Substitutions in a nanobody modelled against Lacal_2735 family protein

Target, Lacal_2735 family protein from Nonlabens dokdonensis: MLTMQKNPDTFHTDLTQLERLEKRYCSLMKQSFEAALKDRDYSDALNDKALEIKEDIDLIRSKICSD

Starting nanobody (VHH): QVQLQESGGGLVQAGGSLRLSCAASGGAISELNMAWFRQAPGKAREFAAGINSYDGSTDYEDSVKGRFTISRDNAKNTMYLQMNSLKPEDTAVYYCAALYSEYRQDLSDEGGYKYWGKGTQVTVSS

Co-folded model of the target and the binder:
Amino acid sequence: MLTMQKNPDTFHTDLTQLERLEKRYCSLMKQSFEAALKDRDYSDALNDKALEIKEDIDLIRSKICSD
Amino acid sequence: QVQLQESGGGLVQAGGSLRLSCAASGGAISELNMAWFRQAPGKAREFAAGINSYDGSTDYEDSVKGRFTISRDNAKNTMYLQMNSLKPEDTAVYYCAALYSEYRQDLSDEGGYKYWGKGTQVTVSS
Repeated sequence: MLTMQKNPDTFHTDLTQLERLEKRYCSLMKQSFEAALKDRDYSDALNDKALEIKEDIDLIRSKICSD
Repeated sequence: QVQLQESGGGLVQAGGSLRLSCAASGGAISELNMAWFRQAPGKAREFAAGINSYDGSTDYEDSVKGRFTISRDNAKNTMYLQMNSLKPEDTAVYYCAALYSEYRQDLSDEGGYKYWGKGTQVTVSS
């Protein structure tokens, strides 16, 4: 017997969050690149934040693409 | 890198109050999921209280509900834990922890936190 994957409301909400977070990630990476020669510590902080947002993205993708 | 420094710990009699502070640098606390964990002697570190960056919602371990209040002051980039009606069983090292996340809601997941303070001792005497 197959287990139900997820509540449809949760799935719809996760797609909306995925789109938002992907835009956020791209924005943070762009800001990090633009700051790299001007303020390395700030650029590194933006990159660290971007990598953690990428973990959120990966989590959502894993939920949506079960198996 | 986000850096966290706790302060405000000390010795207090049962029934007393303490306010812990967690000052952050290298990142804005308005963008961080943050929590207080505590470790009593000889025990595993356990969740006490957390605050979600996404919506500001809070969560508390059952044994501290109604006695502890987590809050933050974004202007000072500092999170607080107000501890009232303290009991000897609250004796522990209290750690602040942080994670950038704009999605995760489970504040009690110790393994998810990337940044940790060094801890502050709270001792409650009878």

The site lay on helical parts of the target. One stretch contributed Asp14, Gln17, Arg20, Leu21 and Arg24, and another Asp48, Lys49, Glu52, Ile53, Glu55, Asp56, Leu59, Ile60 and Lys63, giving a highly charged surface interspersed with aliphatic side chains. Residues were numbered sequentially along each chain, not by an antibody scheme.

All structures were computed, and every effect on binding was judged from a predicted interface rather than measured. Each substitution was made in the nanobody and compared with the reference, the best design up to that step. The first reference was the starting sequence, which could not be placed on the target with confidence.

Step 1. E102G removed an acidic side chain from CDR3, where Glu102 had no dependable contacts. The variant was expected to be a weaker binder and was set aside. Its placement was also uncertain, so no particular lost interaction could be blamed.

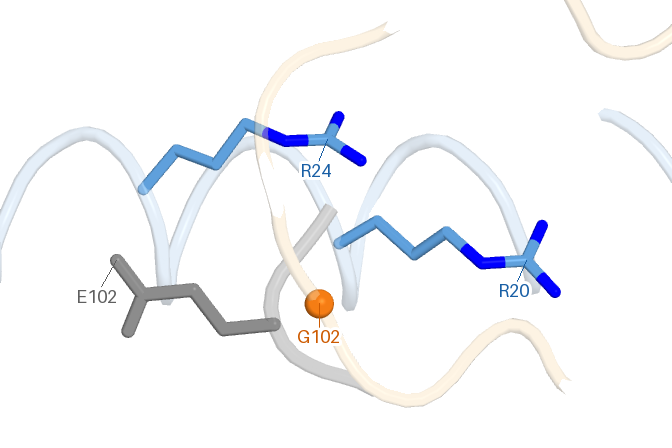
E102G near target Arg20 and Arg24, with the old binder laid onto the new pose, the old side chain in gray, the new in orange and target residues in blue. Only one of the repeated predictions is pictured each time, with dashes for its possible hydrogen bonds; some don't hold up in repeat predictions, and the text doesn't count them.

Step 2. D106P put proline in place of CDR3 Asp106, whose partners were unknown. This was predicted to be damaging. No reliable pose emerged, and although proline restricts a loop's backbone, the cause remained open.

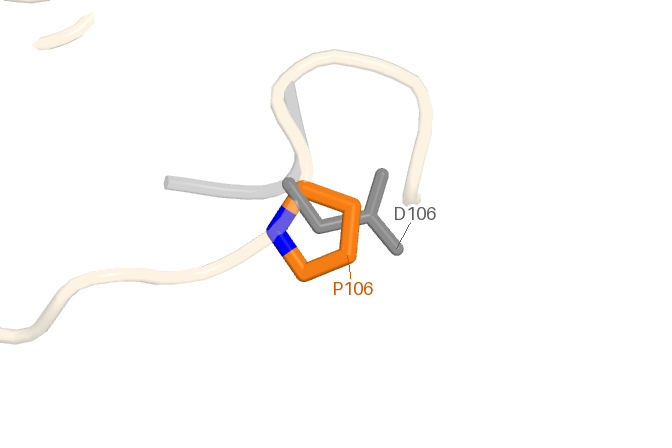
D106P, with the old binder laid onto the new pose and no target residue near enough to draw.

Step 3. Y100W enlarged the aromatic side chain of Tyr100, a CDR3 residue with no assignable contacts. The substitution was expected to reduce affinity. The binding mode stayed unresolved, leaving no contacts to explain why.

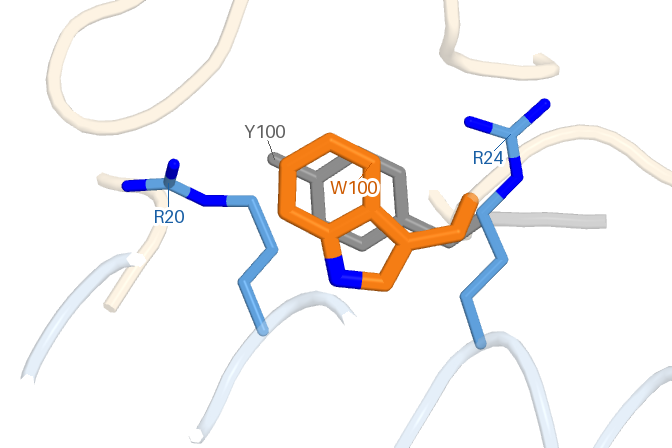
Y100W near target Arg20 and Arg24, with the old binder laid onto the new pose.

Step 4. Y100P took away both the aromatic ring and the backbone NH of the same tyrosine. A weaker binder was expected. Either loss might have mattered, but the model was too uncertain to distinguish them.

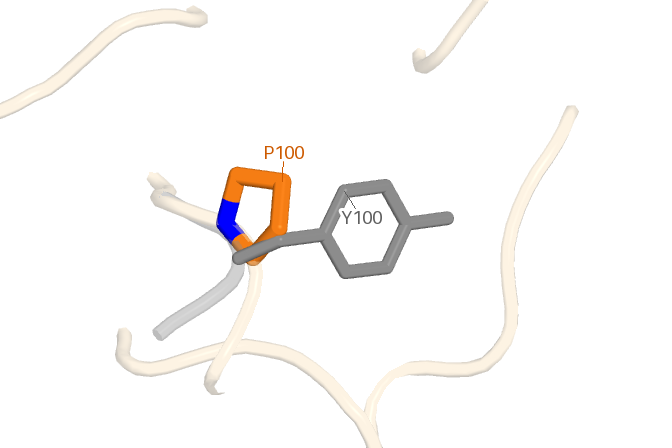
Y100P, with the old binder laid onto the new pose and no target residue within drawing range.

Step 5. Y103W exchanged the phenol of CDR3 Tyr103, which had no established partner, for a bulkier indole. The exchange was predicted to be damaging. Tryptophan did not settle the nanobody on the target, and no structural cause could be identified.

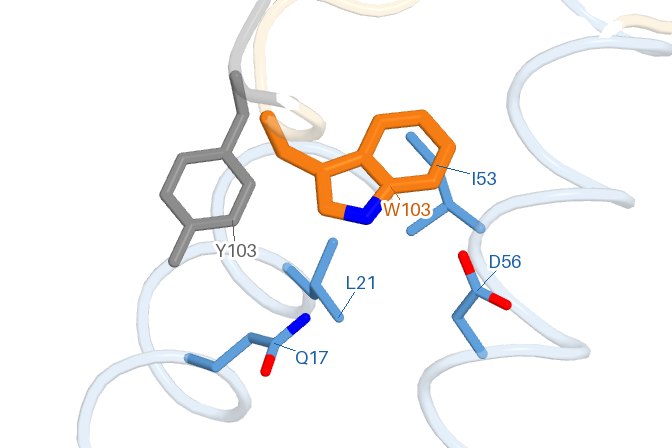
Y103W near target Gln17, Leu21, Ile53 and Asp56, with the old binder laid onto the new pose.

Step 6. Y100E introduced a carboxylate in place of Tyr100, whose surroundings were still undefined. It was expected to reduce affinity. Loss of the ring was a possible reason, though no trustworthy complex was available to support this.

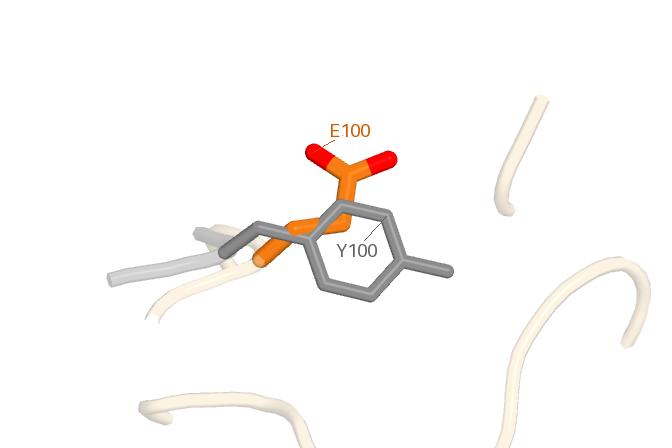
Y100E, with the old binder laid onto the new pose and no target residue close by.

Step 7. S101D placed a negative charge at CDR3 Ser101, which likewise lacked known contacts. The variant was expected to be a weaker binder, so the starting sequence remained the reference. The pose was again unreliable, and repulsion from the site's acidic residues could only be conjectured.

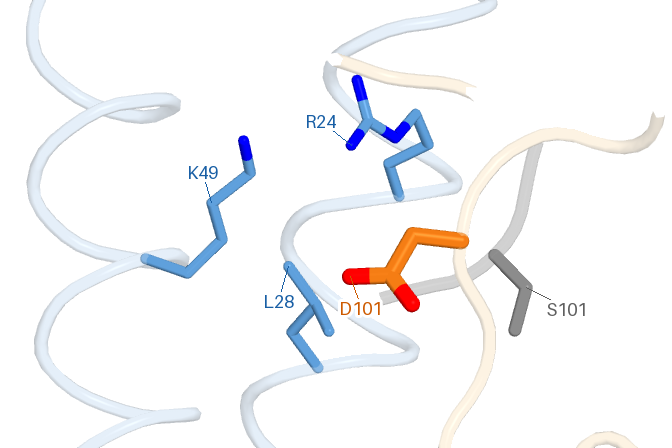
S101D near target Arg24, Leu28 and Lys49, with the old binder laid onto the new pose.

Step 8. Q105R replaced neutral Gln105 in CDR3, also without defined partners, with a long cationic side chain. This was expected to enhance affinity greatly, and the variant became the reference. The nanobody now adopted a confident pose in which Arg105 formed a salt bridge with target Asp56. Since target Glu52 and Glu55 lay nearby, the guanidinium probably anchored the loop by complementing a concentration of negative charge.

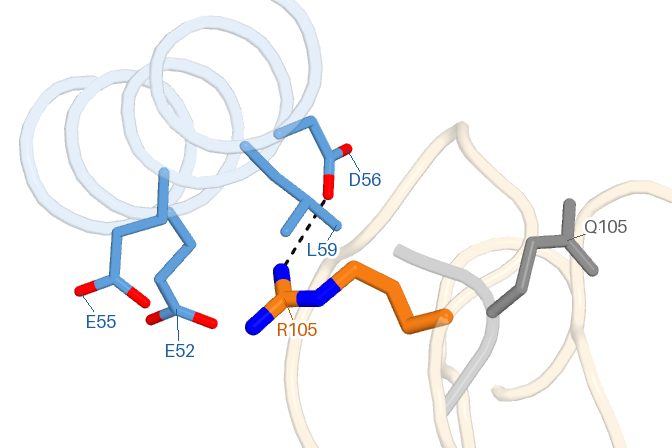
Q105R beside target Glu52, Glu55, Asp56 and Leu59, with the old binder laid onto the new pose.

Step 9. Y54Q altered CDR2, where Tyr54 hydrogen-bonded to target Gln17. The substitution was predicted to be damaging and was not kept. Gln54 lost that bond and only grazed target Arg20. Glutamine can form hydrogen bonds, but it probably lacked the reach and rigidity with which tyrosine presented its hydroxyl.

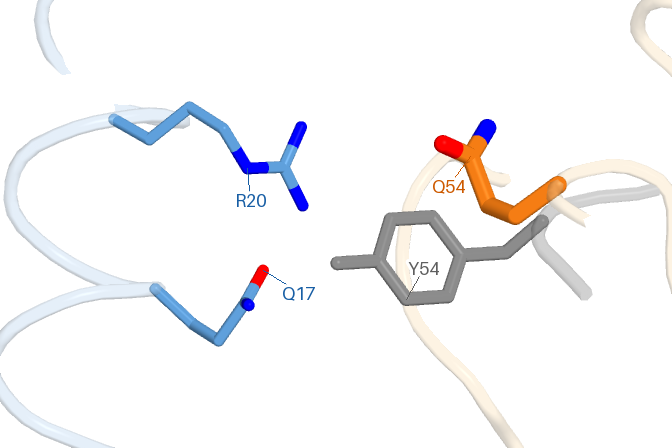
Y54Q with target Gln17 and Arg20.

Step 10. Y115H changed CDR3 Tyr115, which lay against target Glu52 and hydrogen-bonded to it. The variant was expected to be a stronger binder and became the reference, now carrying Q105R/Y115H. His115 kept both interactions, so the contacts did not explain the gain. A smaller ring capable of carrying some positive charge may have suited this acidic neighbourhood.

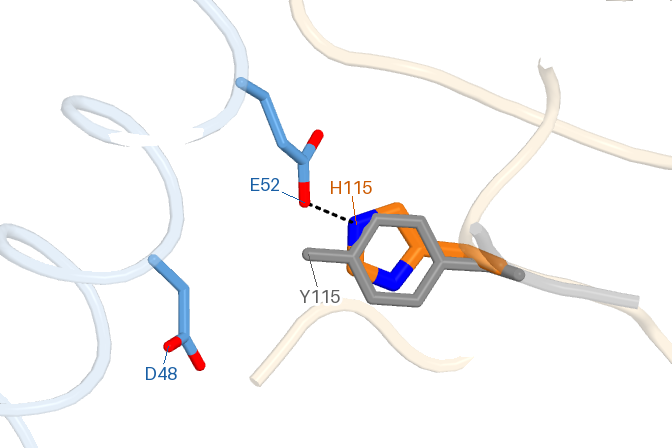
Y115H with target Asp48 and Glu52.

Step 11. L99V shortened CDR3 Leu99, which rested on target Glu52, to a β-branched residue. The change was predicted to be advantageous, making Q105R/Y115H/L99V the reference. Val99 still touched Glu52, but contacts shifted elsewhere. Nanobody Arg105 gained a hydrogen bond to the backbone of target Glu52 and packed against Glu55. Meanwhile, nanobody Tyr103 lost its packing on target Leu59, and nanobody Lys114 its salt bridge with Glu55. The smaller side chain may have let the loop reseat around the arginine, outweighing those losses.

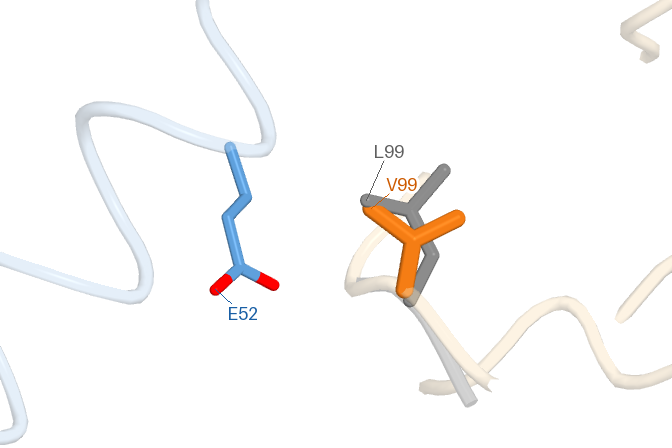
L99V with target Glu52.

Step 12. Y100F deleted the hydroxyl of Tyr100, which in the reference packed against target Lys49 and Glu52 and hydrogen-bonded to Glu52 through its own backbone. The substitution was predicted to be tolerated, with essentially no change, and tyrosine was retained. Phe100 reproduced all these contacts, suggesting that the ring and main chain mattered while the hydroxyl was dispensable.

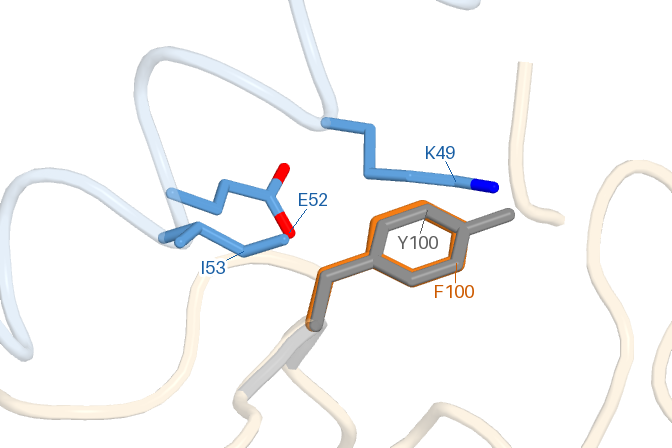
Y100F with target Lys49, Glu52 and Ile53.

Step 13. Y103R put a positive charge in place of Tyr103, which hydrogen-bonded to target Asp14 and Lys63 and packed against Leu21, Asp56 and Ile60. A much weaker binder was expected. The complex could no longer be modelled with confidence. Tyrosine apparently matched a spot requiring a flat hydrophobic body with a polar tip, whereas arginine would cover the aliphatic residues poorly and might repel Lys63. The earlier result with tryptophan was consistent with such a specific fit.

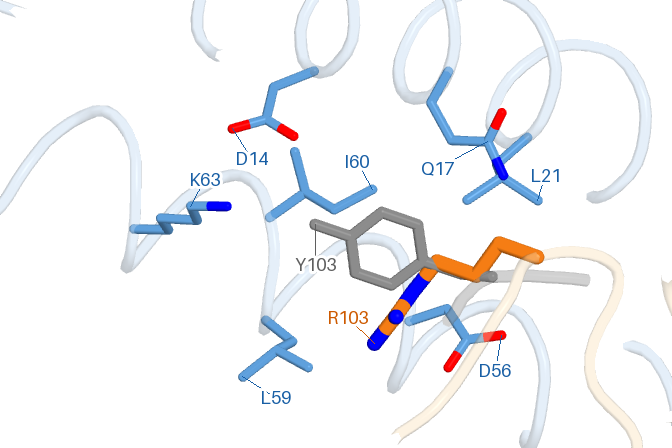
Y103R among target Asp14, Leu21, Asp56, Ile60 and Lys63.

Step 14. R105L substituted a hydrophobic residue for Arg105, which paired with target Asp56, hydrogen-bonded to the Glu52 backbone and lay across Glu55 and Leu59. This was expected to reduce affinity sharply. With leucine the pose became uncertain. It might have preserved some packing, but could supply neither the charge nor the side-chain hydrogen bonding, which were probably decisive.

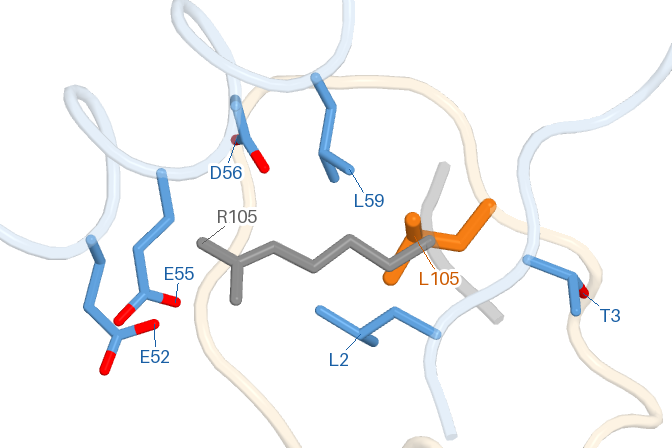
R105L with target Glu52, Glu55, Asp56 and Leu59.

Step 15. S101E lengthened and charged Ser101, a hydrogen-bond partner of target Asp56. The substitution was predicted to be severely damaging, and no dependable binding mode remained. Glutamate would have replaced a small hydroxyl with a carboxylate facing another carboxylate. Together with the aspartate in step 7, this suggested that negative charge was unwelcome here, although crowding might also have contributed.

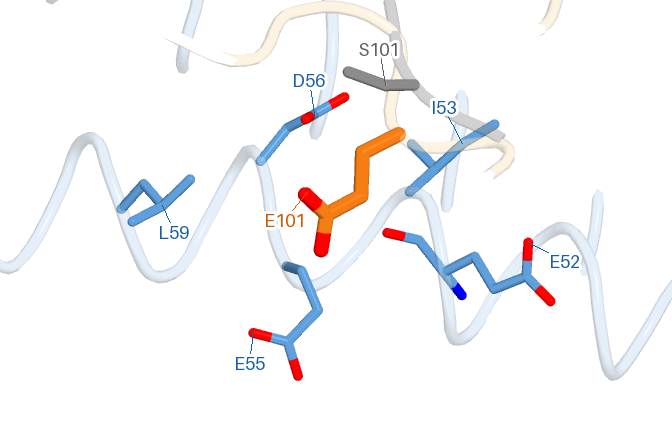
S101E near target Glu52, Glu55 and Asp56, with the variant laid onto the earlier design's pose.

Step 16. Y100L offered an aliphatic side chain in place of the ring lying on target Lys49 and Glu52. The variant was expected to be a far weaker binder. It had no well-defined placement, implying that hydrophobicity alone was insufficient. Branched leucine probably could not cover the carbon chains of those residues as a flat ring did.

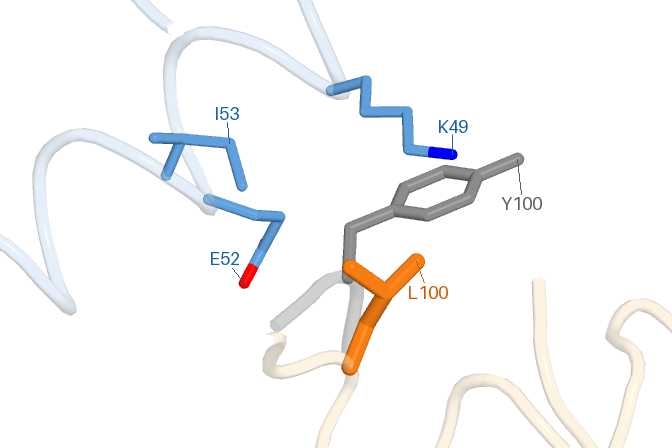
Y100L with target Lys49, Glu52 and Ile53.

Step 17. Y100R brought a cationic side chain to the same tyrosine position, against target Lys49 and Glu52. A large reduction in affinity was expected. Confidence in the pose was lost. Any attraction to Glu52 was presumably outweighed by removal of the ring, and perhaps by repulsion from Lys49.

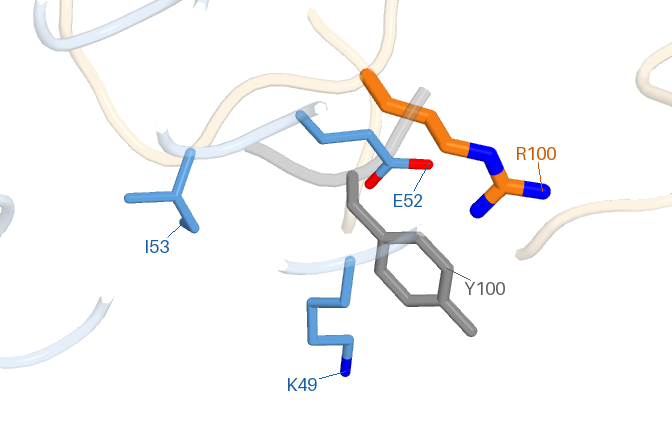
Y100R with target Lys49, Glu52 and Ile53.

Step 18. Y100A cut Tyr100 back to a methyl group, leaving the backbone that bonded to target Glu52 chemically intact. The truncation was predicted to be highly damaging. The nanobody was no longer reliably positioned, suggesting that the backbone bond could not suffice without ring packing on Lys49 and Glu52.

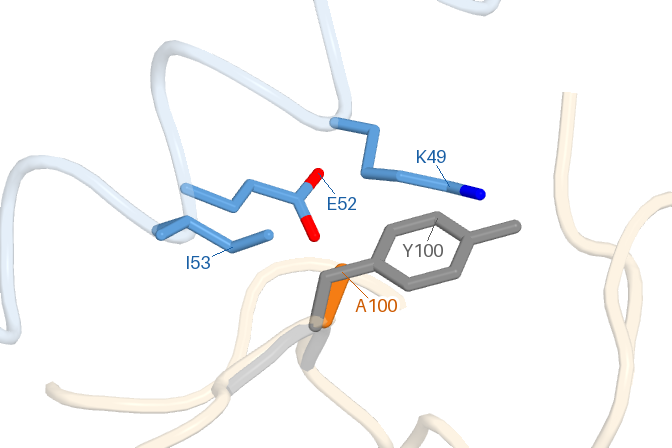
Y100A near target Lys49, Glu52 and Ile53, with the variant laid onto the earlier design's pose.

Step 19. R105G removed the side chain that engaged target Glu52, Glu55, Asp56 and Leu59. The variant was expected to be a much weaker binder, and the reference stood. As with glutamine and leucine, no convincing pose was found. Glycine may also have loosened the loop, but the simplest shared explanation was the missing guanidinium.

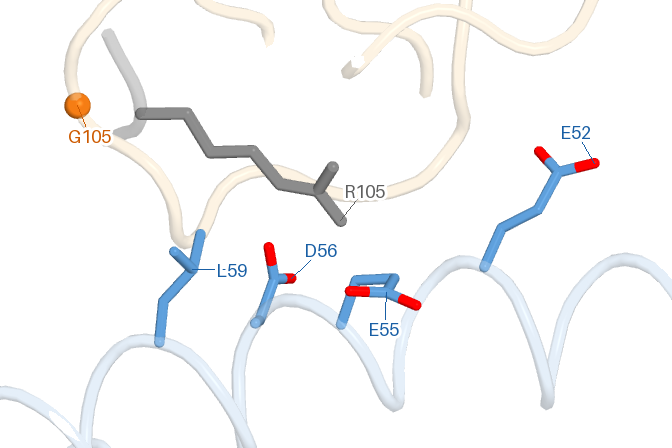
R105G near target Glu52, Glu55, Asp56 and Leu59, with the variant laid onto the earlier design's pose.

The best design overall was Q105R/Y115H/L99V, which had a confident modelled interface and was expected to be a far stronger binder than the start: QVQLQESGGGLVQAGGSLRLSCAASGGAISELNMAWFRQAPGKAREFAAGINSYDGSTDYEDSVKGRFTISRDNAKNTMYLQMNSLKPEDTAVYYCAAVYSEYRRDLSDEGGYKHWGKGTQVTVSS

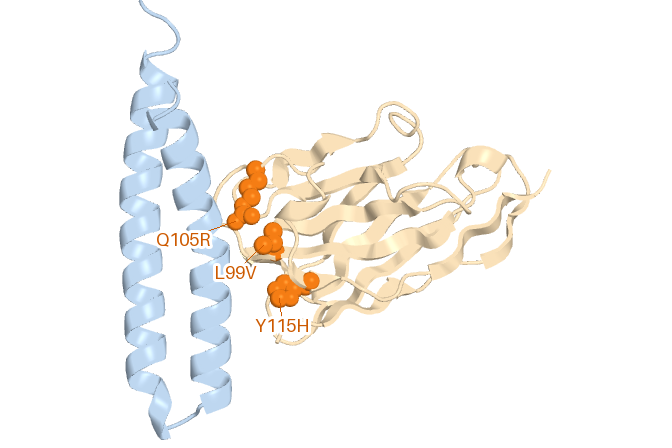
The final complex, with the target in pale blue, the nanobody in pale orange and side chains differing from the start as orange spheres.

The predictions favored an interface carried mainly by CDR3 and centred on target Glu52 and Asp56. At nanobody position 105 they called for arginine, paired with Asp56. At 103 they favored tyrosine, packing on target Leu21 and Ile60 while hydrogen-bonding to Asp14 and Lys63. Position 100 needed a six-membered aromatic ring, tyrosine or phenylalanine, over target Lys49 and Glu52, and position 101 suited a small neutral serine beside Asp56. Valine at 99 and histidine at 115, both against Glu52, were preferred to the larger original residues.

The target's basic residues were met by nanobody glutamates. Glu102 formed salt bridges with target Arg20 and Arg24, packed on Arg24 and Ile53, and hydrogen-bonded through its backbone to Arg20 and Asp56, which may explain in hindsight the predicted cost of glycine. Glu31 of CDR1, never varied, paired with target Arg24 and Lys49. In CDR2, tyrosine was favored at 54 for its bond to target Gln17.

The predictions argued against acids at 101, non-aromatic residues at 100, arginine at 103 and any loss of Arg105. Tryptophan at 100 or 103 and proline at 106 were also disfavored, though only in a design without a reliable pose. Overall, they favored charges matched to local partners, with aromatic rings covering the nonpolar surface between them.